Scientist: The target is OsmC, a bacterial protein. Its site is an exposed strand near the end of the chain, with a helix alongside.

The target sequence is MKIFYHTSATATGGRDGHTRVDDGSIGFDLVGFQNESGKVGTNPEQLFAMGYAACFDSAMNHVAPTLNLKPTKSSTTVGVGIGQKPDGAFGLDLDITITVEGLSLEDAKTLINKAHEVCPYSNATRGNVDVRLHVNVIQSFDL

The starting binder, a 64-residue miniprotein, is GMKILIEETPRRVEIDGKEYWVAEVTATTEDGKTVTLRSPPQEKDIDEYYDKLAEEAIEKVFKQ

Folding the sequences together gives this model.
């Protein structure tokens, strides 16, 4: 595999700490989802959801022309659950939804499946994390 | 033409302590009429149900 981009991030202080990209361009305070102090921040699950949604949306837009598909509107939503597995380790539970206008249901399914083949996050989670795919389609009908 | 939002969602359900999958399809018109249809519970492989459920949901939402 040829690597054409590299980045890194550093976190301190756990779920009530801080994380940042090491080049200093962006960082976030972290606050646990049960923290009631009023501290403003994000959490690892939200960051994963944002990264995966952005990655998947990019993959969808990349593959659409190769399939001769031209949605007039599109978006990607990633839902992230966190839980404890039977062996006591923690795991993620994932849902990916595309919402598209200007495609049939059949074409939207083709698109989400191809995006899922290409997306780096999908390839990182495959065979390890349950990832469910959903399509929402806005279709126009003549009356 | 009239726009319809068609949503296909896999759902988890628990029956007698076991988890199953249900294919759920919702069709919604621009004026807010809605029909939701579901497959029978399955242990896996619910993808085969979506096309039939979508066709039925679209037909029913137009008849409301």
């Amino acid at each position: 595999m040829k690597i054409f981009y590299h980045t890194s991030a550093t976190a301190t202080g756990g779920r009530d700490g801080h994380t940042r990209v090491d080049d200093g361009s962006i960082g976030f305070d972290l606050v646990g989802f049960q923290n009631e102090s009023g501290k403003v921040g994000t959490n690892p699950e939200q960051l994963f959801a944002m990264g995966y949604a952005a990655c998947f949306d990019s993959a969808m837009n990349h593959v659409a022309p190769t399939l001769n598909l031209k949605p007039t509107k599109s978006s990607t939503t990633v839902g992230v659950g966190i839980g404890q597995k039977p062996d006591g380790a923690f795991g993620l539970d994932l849902d990916i939804t595309i919402t598209v206008e200007g495609l049939s249901l059949e074409d939207a399914k083709t698109l989400i499946n191809k995006a899922h083949e290409v997306c780096p996050y999908s390839n990182a989670t495959r065979g390890n994390v349950d990832v469910r795919l959903h399509v929402n389609v806005i279709q126009s009908f003549d009356l | 033409g009239m726009k319809i939002l068609i949503e296909e969602t896999p759902r988890r359900v628990e029956i007698d302590g076991k988890e199953y999958w249900v294919a759920e399809v919702t069709a919604t018109t621009e004026d807010g009429k809605t029909v939701t249809l579901r497959s029978p519970p399955q242990e896996k492989d619910i993808d085969e149900y979506y096309d039939k459920l979508a066709e039925e949901a679209i037909e029913k939402v137009f008849k409301q």

How do they meet?

Colleague: Every structure and outcome here comes from computation, not experiment. The binder's first strand pairs with the target's strand, hydrogen bonding backbone to backbone with target Val135, Val137, Gln139 and Phe141. The binder's helix adds contacts with target Lys109, Phe141 and Leu143.

Scientist: Each round is compared with the running best, initially the starting binder. How would changing glycine 1 to serine, at the binder's tip, affect the interaction?

Colleague: It is predicted to make little difference, so the starting binder stays. Gly1 only grazes target Phe141 and Asp142. The serine can't be placed reliably, so its contacts are unknown.

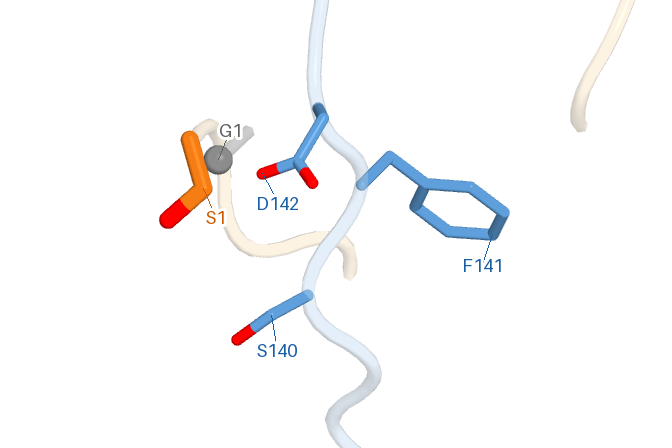
Glycine 1 to serine near target Ser140, Phe141 and Asp142, with the old residue gray, the new one orange and the target's residues blue. Here and below, any dashes link polar atoms that lie close in one sampled model; only those that persist from model to model count as bonds in the text.

Scientist: Will the target be bound less tightly after changing threonine 9 to serine, in the first strand?

Colleague: No, it is predicted to be bound much more tightly, and this becomes the running best. Thr9 hardly reaches target His134, whereas Ser9 rests against it and forms a hydrogen bond. Binder Pro10 also gains contact with target Leu133. Dropping threonine's methyl group may let the hydroxyl turn toward the histidine.

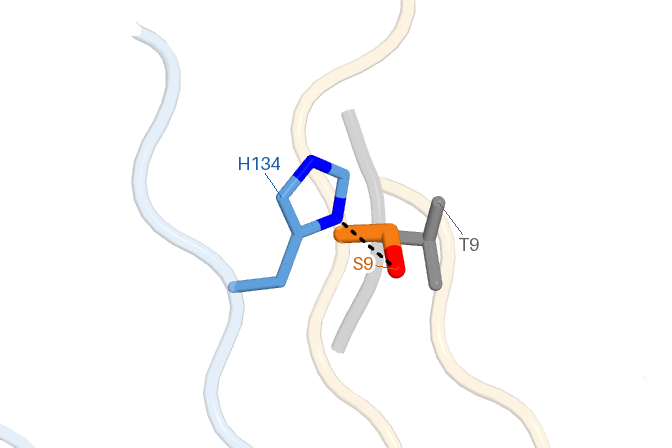
Threonine 9 to serine beside target His134.

Scientist: Suppose I only want substitutions that improve binding. Does glutamate 8 to leucine qualify?

Colleague: It doesn't; predicted binding is flat, so Glu8 stays. In the first strand, Glu8 lies against target Leu105 and forms a salt bridge with Lys109. Leucine keeps the backbone bond to Val135 but exchanges those contacts for packing against Lys109 and Val135, which may compensate. Binder Ser9 also loses its packing against target His134.

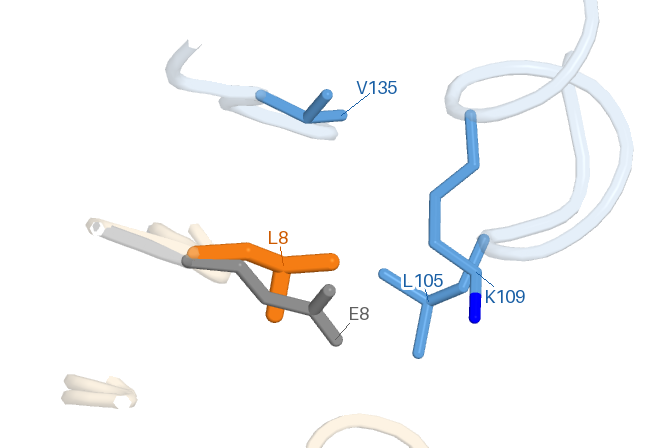
Glutamate 8 to leucine with target Leu105, Lys109 and Val135.

Scientist: Sort phenylalanine 62 to tyrosine, in the binder's helix: stronger, weaker or no change?

Colleague: A much weaker binder in the predictions, so it is set aside. Phe62 leans on target Phe141, while tyrosine leans on Leu143. That switch needn't be the cause; the added hydroxyl may simply sit poorly in these nonpolar surroundings.

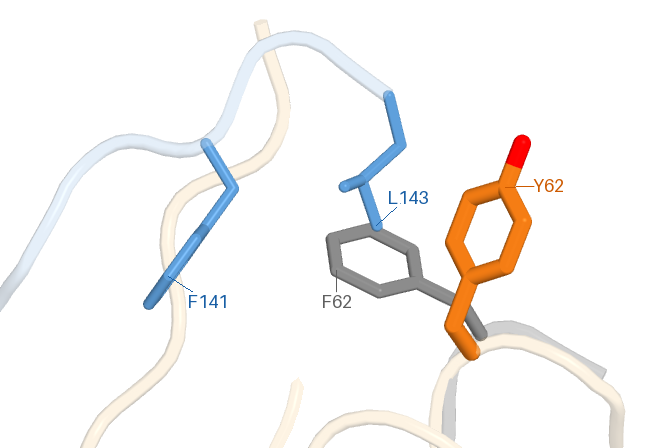
Phenylalanine 62 to tyrosine near target Phe141 and Leu143.

Scientist: What would glutamate 7 to glutamine, in the first strand, do to the interaction?

Colleague: It is expected to strengthen it, and this design, with Ser9 and Gln7, becomes the running best. Glu7 packs against target Asn136, while glutamine only brushes Val135 and Asn136. Elsewhere, binder Glu8 gains packing with target Lys109 and binder Trp21 with target Asp130, though binder Ile6 loses target Gln139. The benefit may be indirect, from removing a charge or letting neighbors settle.

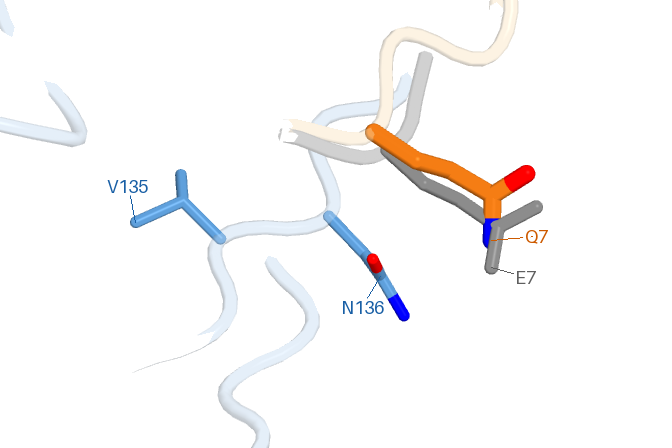
Glutamate 7 to glutamine beside target Val135 and Asn136.

Scientist: Does the binder hold less tightly after isoleucine 4 to leucine?

Colleague: No, about equally tightly by prediction, and Ile4 is kept. Both strand residues make the backbone bond to target Gln139 and pack against Phe141, as suits two nonpolar side chains of equal size. Binder Lys3 loses contact with target Ile138, at little apparent cost.

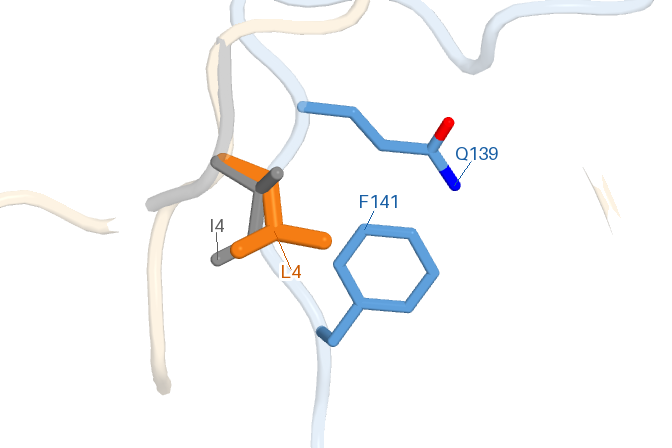
Isoleucine 4 to leucine with target Gln139 and Phe141.

Scientist: Would leucine 5 to proline count as an improvement?

Colleague: It wouldn't; predicted binding drops sharply, so Leu5 stays. Leucine only skims target Asn136, Val137 and Ile138, and proline only skims Ile138 and Gln139, but the whole binder shifts. Binder Met2 now pairs with target Leu143 instead of Phe141, and binder Lys3 loses its salt bridge to target Glu101. Proline lacks a backbone amide hydrogen and probably distorts the pairing strand.

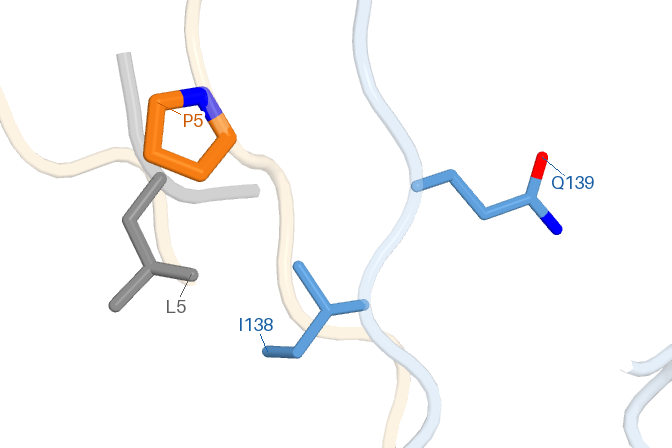
Leucine 5 to proline near target Ile138 and Gln139, with the old binder laid onto the new pose.

Scientist: Where does glutamate 8 to leucine fall now that Gln7 is present: stronger, weaker or unchanged?

Colleague: Weaker, the predictions say, and it is not kept. Leucine packs against target Leu105, Lys109 and Val135 but cannot form the salt bridge. Binder Ile6 also trades target Leu105 and Phe141 for Gln139. This substitution was neutral earlier, so its cost seems to depend on its neighbors.

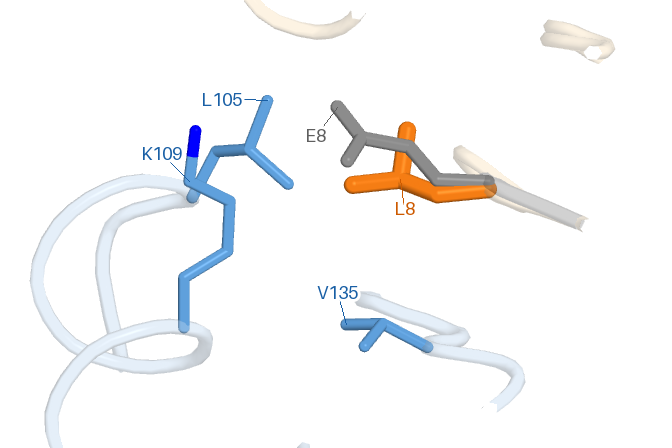
Glutamate 8 to leucine in the Gln7 binder, with target Leu105, Lys109 and Val135.

Scientist: How would phenylalanine 62 to leucine change the interaction?

Colleague: It likely wouldn't, according to the modelling, so Phe62 remains. Leucine moves from target Phe141 to Leu143, just as tyrosine did. Losing Phe141 therefore doesn't explain tyrosine's result, and its hydroxyl or extra length is the likelier cause.

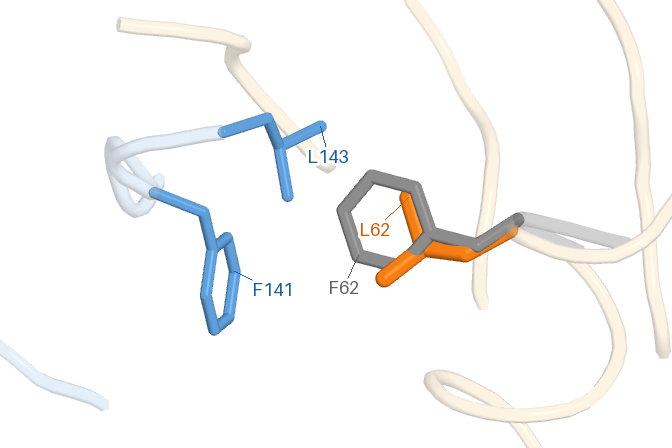
Phenylalanine 62 to leucine near target Phe141 and Leu143.

Scientist: Is the target held less tightly after glutamate 8 to arginine?

Colleague: Yes, far less tightly in the prediction, and Glu8 stays. The salt bridge to target Lys109 disappears and the binder slides along the strand. Arg8 makes its backbone bond with Val137 instead of Val135 and hydrogen bonds to Gln139, while binder Lys3 loses target Glu101. Repulsion between arginine and Lys109 plausibly contributes.

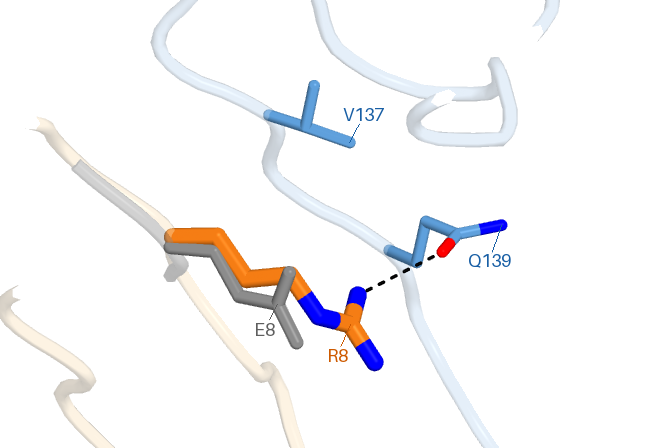
Glutamate 8 to arginine near target Val137 and Gln139, with the old binder laid onto the new pose.

Scientist: Does proline 10 to glutamate qualify as a gain?

Colleague: It doesn't; computed binding falls steeply, so Pro10 is retained. Proline, further along the first strand, nestles against target Arg132, Leu133 and His134, whereas glutamate scarcely meets His134. Binder Ser9 loses its hydrogen bond to His134, and binder Arg12 its salt bridge to target Asp93. The rigid ring probably both fills this spot and positions its neighbors.

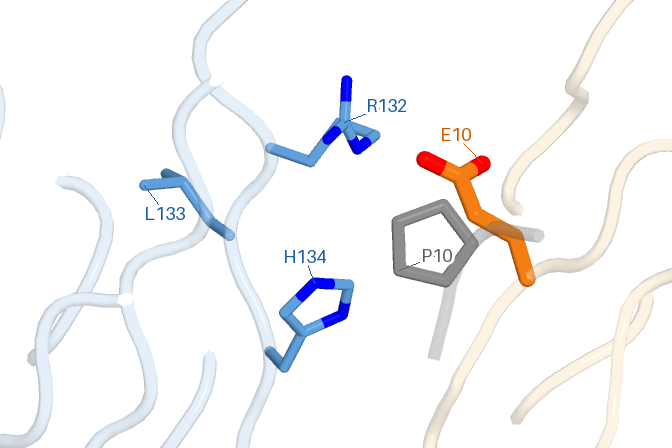
Proline 10 to glutamate with target Arg132, Leu133 and His134.

Scientist: Which bin does glutamate 8 to phenylalanine go in?

Colleague: Much weaker predicted binding, and it is dropped. The ring packs against target Leu105 and Val135 and the backbone bond survives, but contact with Lys109 is gone. Binder Ile6 loses target Leu105 and Phe141, and binder Pro10 loses target Arg132. The bulk may unsettle the strand on both sides.

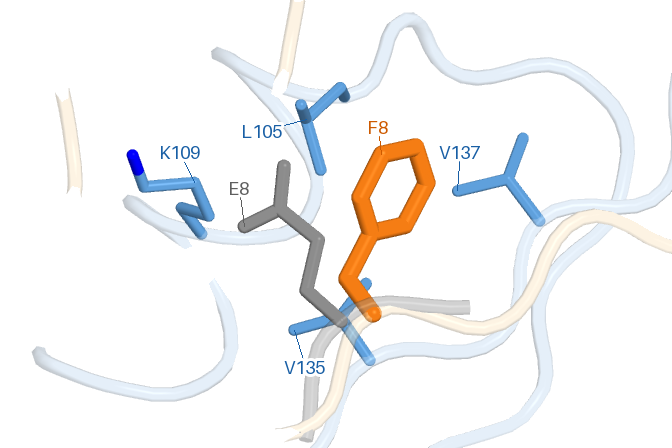
Glutamate 8 to phenylalanine with target Leu105, Lys109, Val135 and Val137.

Scientist: How would isoleucine 4 to tryptophan affect the interaction?

Colleague: It is expected to weaken it, so Ile4 stays. Tryptophan keeps isoleucine's contacts and adds packing against target Gln139. However, binder Ile6 and Ile58 both lose target Phe141, which suggests that one large ring crowds out two useful neighbors.

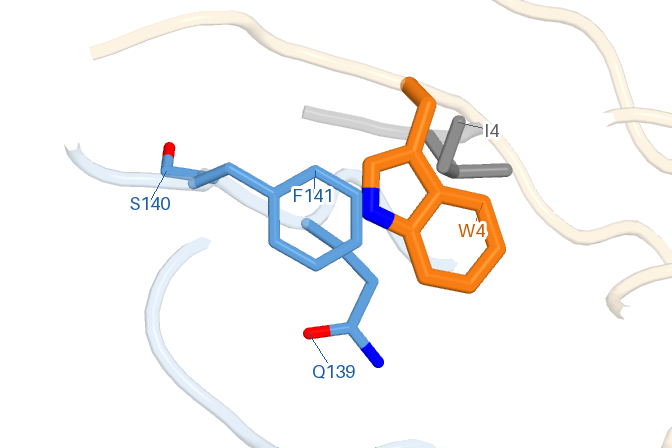
Isoleucine 4 to tryptophan with target Gln139, Ser140 and Phe141.

Scientist: Will binding be looser after arginine 12 to lysine, in the first strand?

Colleague: No, it is modelled as about the same, and Arg12 is kept. Arginine forms salt bridges with target Asp93 and Asp130, while lysine keeps only Asp130. Both sit near the like charge of target Arg132. One bridge appears to be enough.

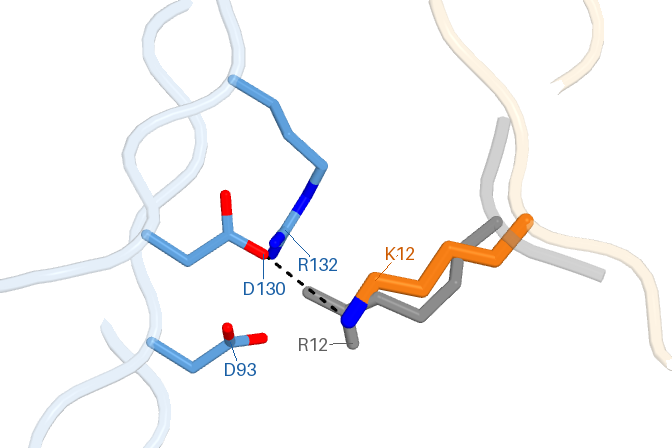
Arginine 12 to lysine with target Asp93, Asp130 and Arg132.

Scientist: If only improvements are worth making, does glutamate 8 to aspartate make the cut?

Colleague: It doesn't; predicted binding goes down a lot, so Glu8 remains. Aspartate keeps the salt bridge to target Lys109, the packing against Leu105 and Lys109, and the backbone bond to Val135, so the contacts don't explain the drop. Its shorter reach or poorer suitability for strands might. Negative charge alone isn't sufficient.

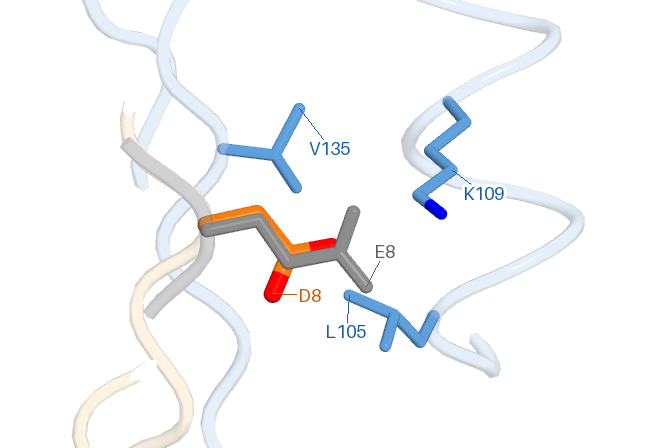
Glutamate 8 to aspartate with target Leu105, Lys109 and Val135.

Scientist: Is isoleucine 4 to tyrosine stronger, weaker or no change?

Colleague: Weaker by prediction, and it is not carried forward. Like tryptophan, tyrosine keeps the backbone bond and packs against target Gln139 and Phe141, while binder Ile6 and Ile58 lose Phe141. With leucine tolerated and both rings costly, size looks like the limit.

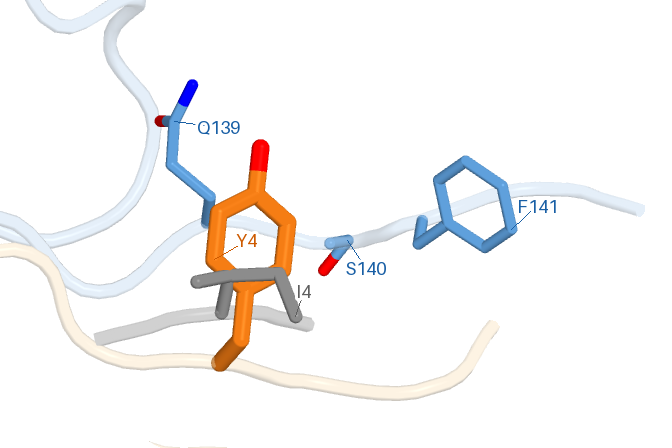
Isoleucine 4 to tyrosine with target Gln139, Ser140 and Phe141.

Scientist: What would methionine 2 to tryptophan, at the start of the first strand, do?

Colleague: It would weaken the predicted interaction, so Met2 stays. Both residues make the backbone bond to target Phe141, and tryptophan adds packing against Leu143. Nothing in those contacts accounts for the decline.

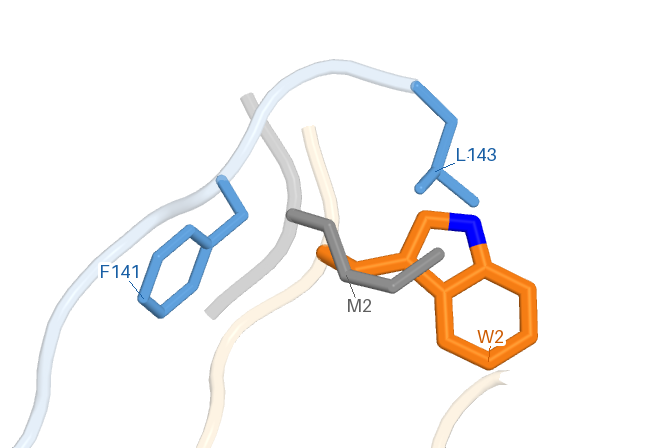
Methionine 2 to tryptophan with target Phe141 and Leu143.

Scientist: Will the target be bound less tightly after leucine 5 to phenylalanine?

Colleague: Yes, less tightly as computed, and Leu5 is kept. Phenylalanine packs against target Ile138, which leucine only skims. The cause is unclear, but again extra contact brings no benefit.

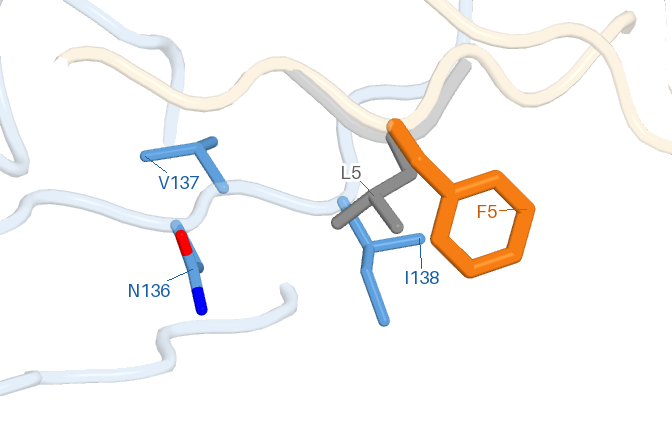
Leucine 5 to phenylalanine beside target Asn136, Val137 and Ile138.

Scientist: Which design comes out best overall?

Colleague: The one carrying threonine 9 to serine and glutamate 7 to glutamine. It is predicted to bind far better than the starting binder, with a confidently modelled interface.

Its sequence is GMKILIQESPRRVEIDGKEYWVAEVTATTEDGKTVTLRSPPQEKDIDEYYDKLAEEAIEKVFKQ

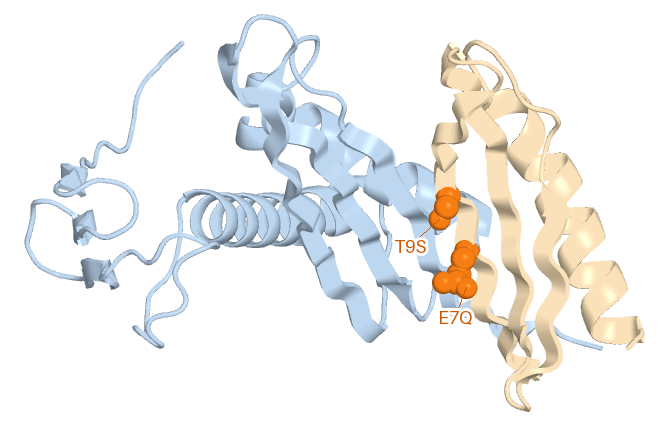
The whole final complex, with the target pale blue, the binder pale orange and the side chains that differ from the start as orange spheres.

Scientist: So what does this target want from a binder?

Colleague: The predictions favor a regular strand whose positions 2, 4, 6 and 8 pair with target Phe141, Gln139, Val137 and Val135. Around target Phe141 they favor a medium aliphatic side chain at binder position 4, leaving room for binder Ile6 and Ile58, and phenylalanine or leucine at 62.

Position 8 does best with glutamate, which joins binder Asp51 in pairing with target Lys109. Glutamine is preferred to glutamate at 7, serine at 9 hydrogen bonds to target His134, and proline at 10 packs beside it. Arginine or lysine at 12 meets the target's aspartates. Binder Lys3 pairs with target Glu101, though it was never varied.

The predictions disfavor proline at 5, glutamate at 10, tyrosine at 62, arginine or aspartate at 8, and the bulky rings tried at 2, 4, 5 and 8, even where they add contacts.